Interviewer: The target is a ZmpA/ZmpB/ZmpC family metallo-endopeptidase-related protein from Streptococcus suis, possibly a single domain: MTKENGVYTDFTSLLDAMKANPTGTFKLGANLYADEVQVGDVKAYMTDTFQGTLLGESNGNKYAIHNLKAPLFAKIDRATISGIDLKNVQISSA

The starting minibinder is: MTLEELIAKVEKAQAEGREINPVLLMPPEDAKRFAAAIRRAADKYKDEYGYKSGVAVFKNSDNPDLFIVEAYVEAKKGKPPLSLYELLEVD

Backbone model:
Amino acid sequence: MTKENGVYTDFTSLLDAMKANPTGTFKLGANLYADEVQVGDVKAYMTDTFQGTLLGESNGNKYAIHNLKAPLFAKIDRATISGIDLKNVQISSA
Amino acid sequence: MTLEELIAKVEKAQAEGREINPVLLMPPEDAKRFAAAIRRAADKYKDEYGYKSGVAVFKNSDNPDLFIVEAYVEAKKGKPPLSLYELLEVD
């Protein structure tokens, strides 16, 4: 009951779930908006090593993450990230 | 970031014993090749050294000609980290 392999419709909830269980499976269930999460001095929203699965589709729909001001992940260890579009993002090559 | 700039950044991090986590903007075909190279390096080094690395590729709805690529390569003291140049030159 405590594992989070569900569908997420809110960016903060998705981010919290990935931080709590970085090996889990997570799916987008709506377009997500990063506006409420501050990224002042941090270089990414998910600062723990992500090893799980993040899918941008559920129930036959594809979704996007909007308004990222930083990269989504700081550290990636052989994770699967698939089917996710970004929109209106402020991420530069660094 | 050009491939040459990426290689220089990796070499600098290796010399300093630090991890790298670059963010790259590149055409879709280039993003696929780069991601494949990172995955091959991760597979090659993880079995021998416990090496952590990975890549995430995102489409950009506002500019579909340039994908956004987040990569991560752990620097591991006492052993050369990922050699992107050698992996990009593989047959």

How does it sit?

Designer: Its second strand and adjoining loops form backbone hydrogen bonds with target Ile76, Arg78 and Leu86. Binder Phe58 lies against a hydrophobic patch, while the second helix meets target Arg78. All structures and binding outcomes here are computed, not measured.

Interviewer: What about Gln14→Leu + Lys46→Tyr in the binder?

Designer: Gln14 has no lasting target contact; Lys46 lies against target Arg78, pairing positive charges. Predicted affinity is about unchanged, so neither stays. Tyr46 meets that arginine without the repulsion, to no evident gain.

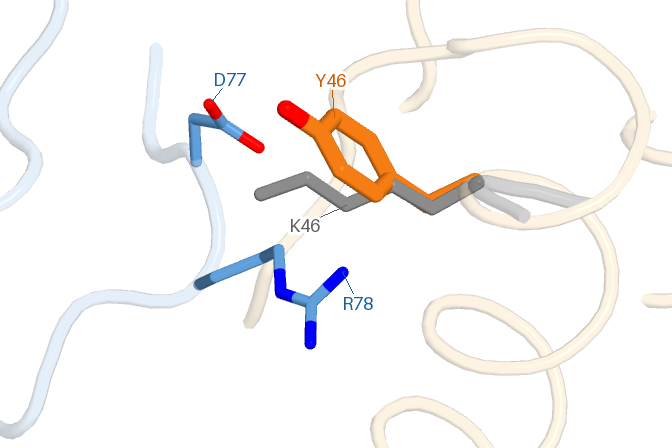
Lys46→Tyr beside target Asp77 and Arg78, with the old side chain gray, the new orange and target residues blue. Dashes in these pictures mark polar contacts in a single prediction; the text goes by what most predictions agree on, which may be fewer bonds.

Interviewer: And Val55→Asn + Phe58→Tyr?

Designer: Val55 grazes target Ile76, Ala79 and Ile81; Phe58 contacts target Leu72, Phe73, Ile81, Ile84 and Leu86. Predicted binding is similar, and the start remains the working design. Tyr58 loses target Leu72 and Phe73, apparently tolerably.

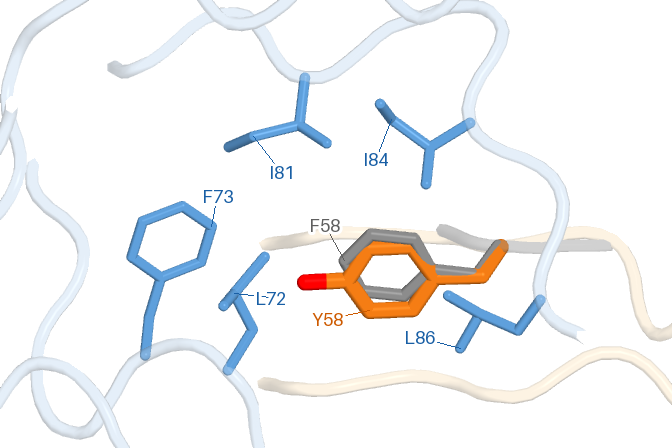
Phe58→Tyr among target Leu72, Phe73, Ile81, Ile84 and Leu86.

Interviewer: Met1→Asn + Asp43→Ser + Asn60→Phe + Tyr72→Asp?

Designer: Met1 and Asn60 brush target Ala94 and Leu86, respectively. Asp43 forms a salt bridge with target Arg78, and Tyr72 covers target Lys75 and Ile76. The variant is predicted to bind far worse. No reliable pose emerges; losing the ring or salt bridge may contribute.

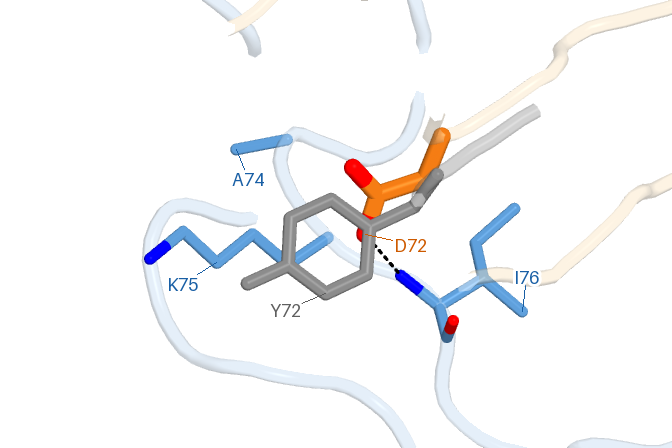
Tyr72→Asp near target Ala74, Lys75 and Ile76.

Interviewer: How does Pro28→Ala + Lys46→Tyr + Ala71→Leu + Leu87→Phe fare?

Designer: Only Lys46 steadily touches the target, at Arg78. Predicted affinity is higher, making this the working design. Tyr46 rests on that arginine, and binder Lys59 gains a backbone bond to target Ile84, though Asp43's salt bridge goes. Since Tyr46 brought no gain earlier, the other changes may matter, perhaps by steadying the fold.

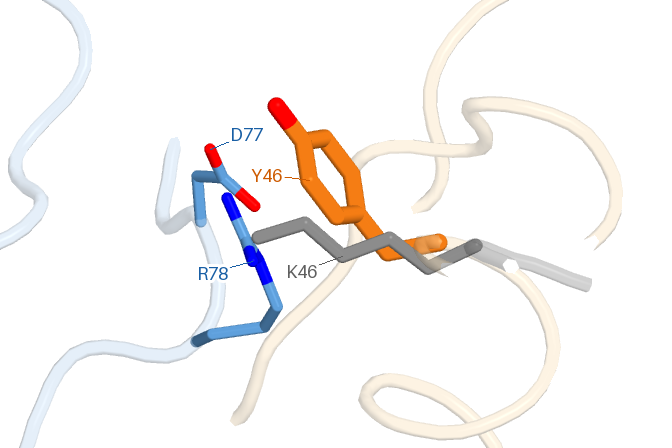
Lys46→Tyr next to target Asp77 and Arg78.

Interviewer: Ala56→Phe + Lys59→Met + Ser61→Thr + Asp62→Asn?

Designer: Ala56 touches target Ile81. The others hydrogen-bond to the target backbone at Ile84, Leu86 and Asn88. Together these changes are expected to hurt badly. The placement becomes uncertain, possibly because phenylalanine overfills alanine's space.

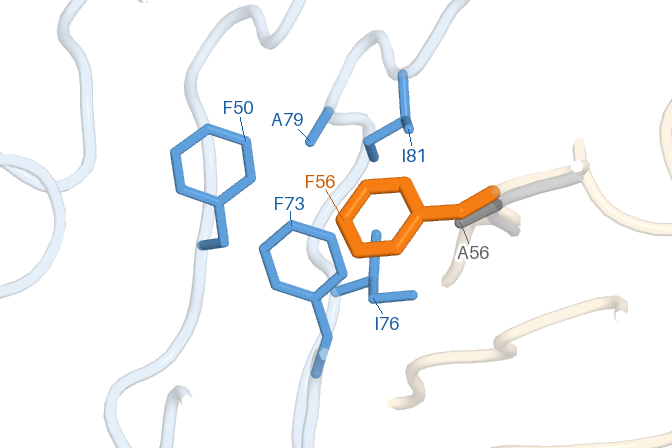
Ala56→Phe overlaid on the earlier pose, near target Phe73, Ile76 and Ile81.

Interviewer: What happens with Leu24→Ile + Lys52→His?

Designer: Leu24 has no stable target contact; Lys52 leans on target Asp77. Predicted affinity is lower. His52 hydrogen-bonds to that aspartate and Ile24 grazes target Ser93, but binder Lys59 loses its bond to target Ile84. The new bond may not compensate for that, or for losing lysine's charge.

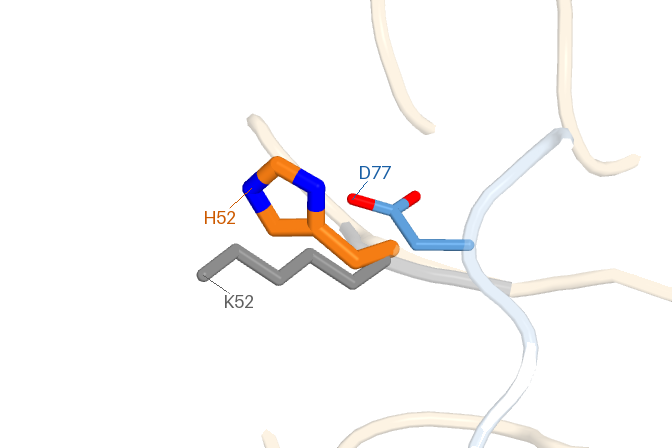
Lys52→His beside target Asp77.

Interviewer: Ala42→Ile + Ser53→Val?

Designer: Ala42 skims target Arg78, while Ser53 pairs with its backbone. The result is predicted to bind much worse. There is no dependable pose; branched side chains might crowd this spot.

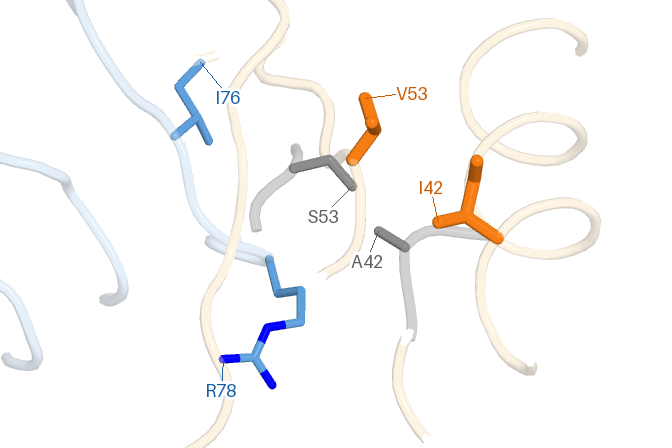
Ala42→Ile and Ser53→Val overlaid on the earlier pose, near target Ile76 and Arg78.

Interviewer: Consider Leu25→Phe + Lys52→Asn + Ser61→Asn + Ile68→Trp.

Designer: Leu25 touches target Ser93, Lys52 target Asp77, and Ser61 target Leu86 and Lys87. Ile68 brushes target Leu86 and Val89. Predicted affinity is far lower. Added bulk could be responsible, but without a trustworthy pose the cause stays open.

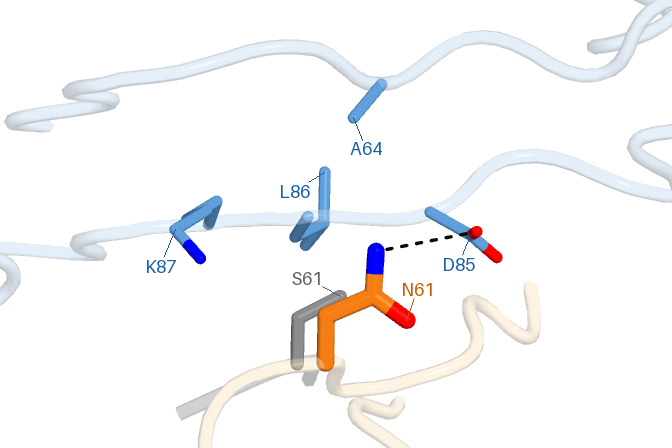
Ser61→Asn near target Asp85, Leu86 and Lys87.

Interviewer: Phe58→Tyr + Leu84→Ile?

Designer: Phe58 occupies the hydrophobic patch; binder Leu84 has no steady target contact. This pair is expected to help and joins the working design. Tyr58 again loses target Leu72 and Phe73, and binder Ile84 makes no steady contact, so the contacts don't explain the gain.

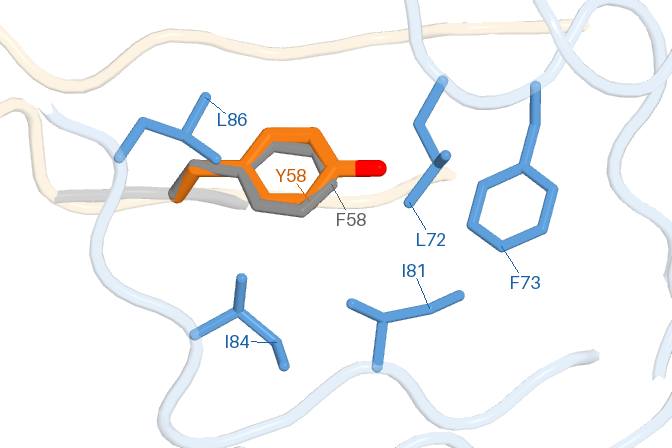
Phe58→Tyr facing target Leu72, Phe73, Ile81, Ile84 and Leu86.

Interviewer: Leu25→Val + Lys52→Leu + Val55→Phe + Ala56→Ser?

Designer: Leu25 meets target Ser93, and Lys52 target Asp77. Val55 and Ala56 sit by target Ile81, the valine only loosely. These are expected to hurt severely. No convincing pose forms; extra bulk and polarity may suit this hydrophobic stretch poorly.

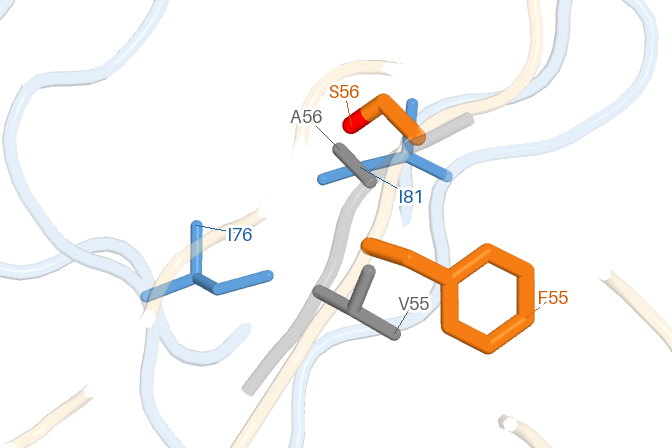
Val55→Phe and Ala56→Ser near target Ile76 and Ile81.

Interviewer: What of Asp43→Glu + Lys59→Arg + Asn60→Tyr + Tyr72→Ser?

Designer: Asp43 grazes target Arg78, and Asn60 target Leu86 and Val89. Lys59 pairs with the target strand and touches its Asp85; Tyr72 covers target Lys75 and Ile76. The variant is predicted to bind far worse. Yet Arg59 gains a salt bridge to target Asp85, Tyr60 contacts target Val89, and Ser72 hydrogen-bonds to target Ile76. Losing the ring may outweigh these, as may lost contacts from binder Leu25, Arg39 and Ser61.

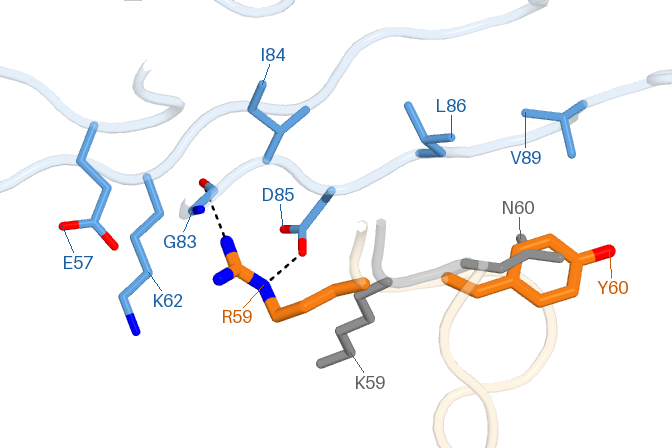
Lys59→Arg and Asn60→Tyr near target Gly83, Asp85, Leu86 and Val89.

Interviewer: Val23→Thr + Lys59→Met?

Designer: Val23 contacts target Pro71, Ile91 and Ala94; Lys59 lies along target Asp85. Predicted affinity drops. Thr23 keeps only target Ile91, while Met59 preserves the backbone pairing without the charge. A polar group may fit poorly against that proline, though either change could be responsible.

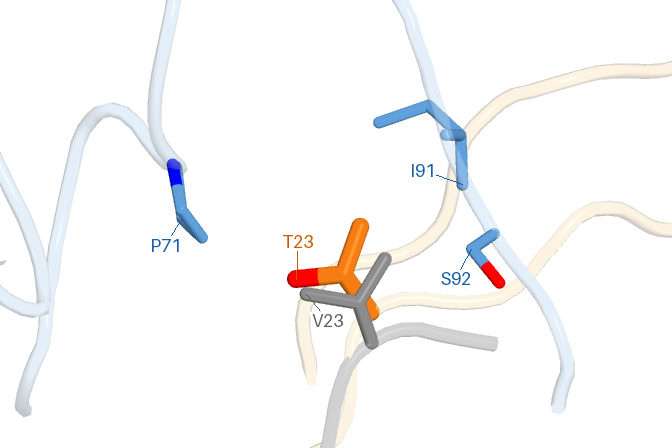
Val23→Thr beside target Pro71, Ile91 and Ser92.

Interviewer: And Leu24→Glu + Glu70→Ala?

Designer: Leu24 makes no consistent target contact, whereas Glu70 touches target Pro71 and hydrogen-bonds to the backbone of target Leu72 and Phe73. Predicted affinity is much lower. Ala70 loses those contacts and the binder shifts, suggesting the carboxylate is an anchor, although Glu24 may contribute.

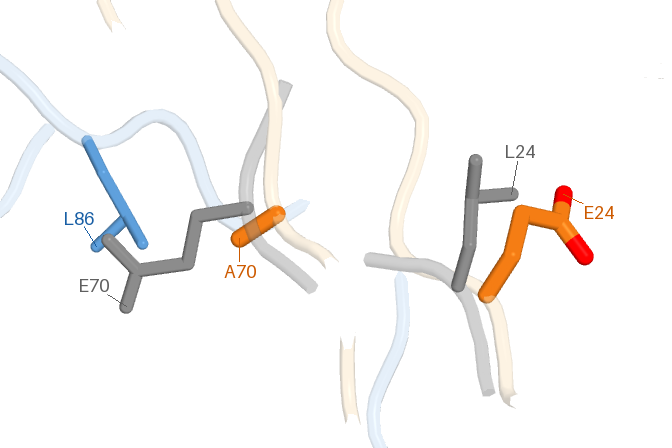
Leu24→Glu and Glu70→Ala, with the old binder overlaid on the new pose and target Leu86 drawn.

Interviewer: Gln14→Leu + Tyr58→Phe?

Designer: Gln14 has no steady target partner; Tyr58 contacts target Ile81, Ile84 and Leu86. This variant is predicted to bind better and becomes the working design. Phe58 regains target Leu72 and Phe73, and binder Glu70 rests on that leucine again. Fuller hydrophobic packing may help, but tyrosine was tolerated earlier, and Leu14 could act indirectly.

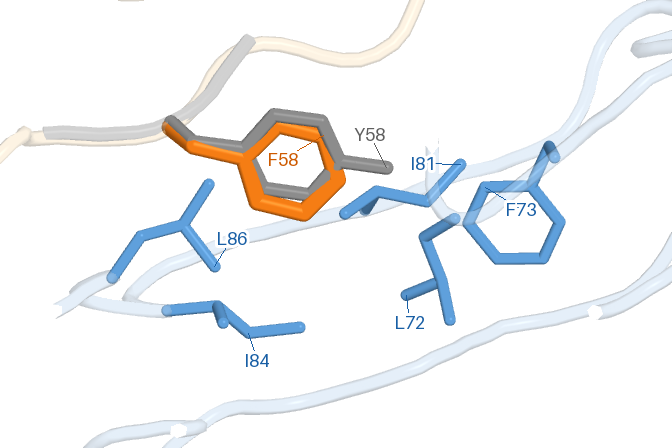
Tyr58→Phe among target Leu72, Phe73, Ile81, Ile84 and Leu86.

Interviewer: Asp43→Glu + Ser61→Thr?

Designer: Asp43 brushes target Arg78; Ser61 hydrogen-bonds to target Leu86 and touches target Lys87. The pair is expected to hurt greatly. No reliable pose remains. Glu43 allowed one earlier, whereas no Ser61 replacement has, so this loop may need serine's compact shape.

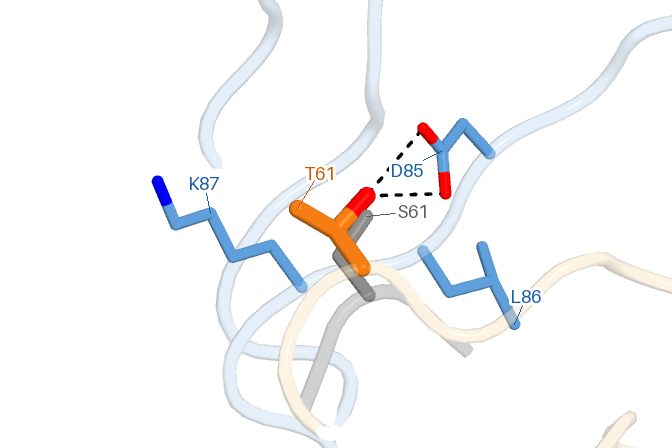
Ser61→Thr beside target Asp85, Leu86 and Lys87.

Interviewer: Ser53→Asp + Gly54→Tyr?

Designer: Ser53 and Gly54 pair with the backbone of target Arg78 and Ile76, respectively. Predicted affinity is far lower. The pose is unresolved; a ring replacing glycine could force the chains apart.

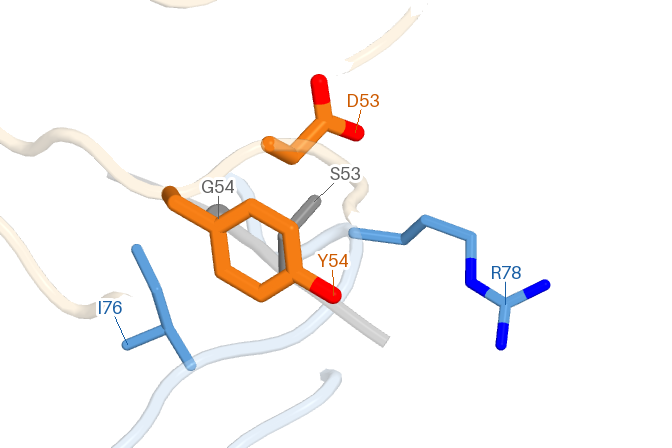
Ser53→Asp and Gly54→Tyr near target Ile76 and Arg78.

Interviewer: Which design comes out best?

Designer: The one carrying Gln14→Leu + Pro28→Ala + Lys46→Tyr + Ala71→Leu + Leu84→Ile + Leu87→Phe: MTLEELIAKVEKALAEGREINPVLLMPAEDAKRFAAAIRRAADKYYDEYGYKSGVAVFKNSDNPDLFIVELYVEAKKGKPPLSIYEFLEVD

It is predicted to bind far better than the start, with a confidently modelled interface. Among those changes, only binder Tyr46 and Ile84 steadily touch the target, at Arg78 and Ala94, respectively.

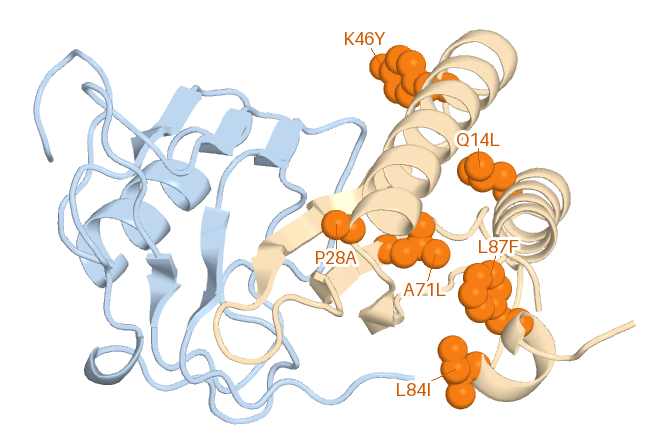
The final complex, target pale blue and binder pale orange, with side chains that differ from the start as orange spheres.

Interviewer: What does this target want from a binder?

Designer: The predictions favor a strand that pairs with the target backbone through binder positions 53, 54, 59 and 61, with small residues at 53, 54, 56 and 61. Binder position 58 suits an aromatic ring on the hydrophobic patch, phenylalanine reaching more of it than tyrosine.

They also favor binder Glu70 bonding to the backbone of target Leu72 and Phe73, Tyr72 covering target Lys75 and Ile76, and Val23 against target Pro71 and Ile91. Binder Lys52 and Lys59 sit beside target aspartates, and Tyr46 is accommodated on target Arg78.

Because the changes come in groups, these individual preferences are inferences. The predictions argue against crowding the pairing strand, shrinking binder Glu70 or Tyr72, or trading established contacts for an extra hydrogen bond or salt bridge.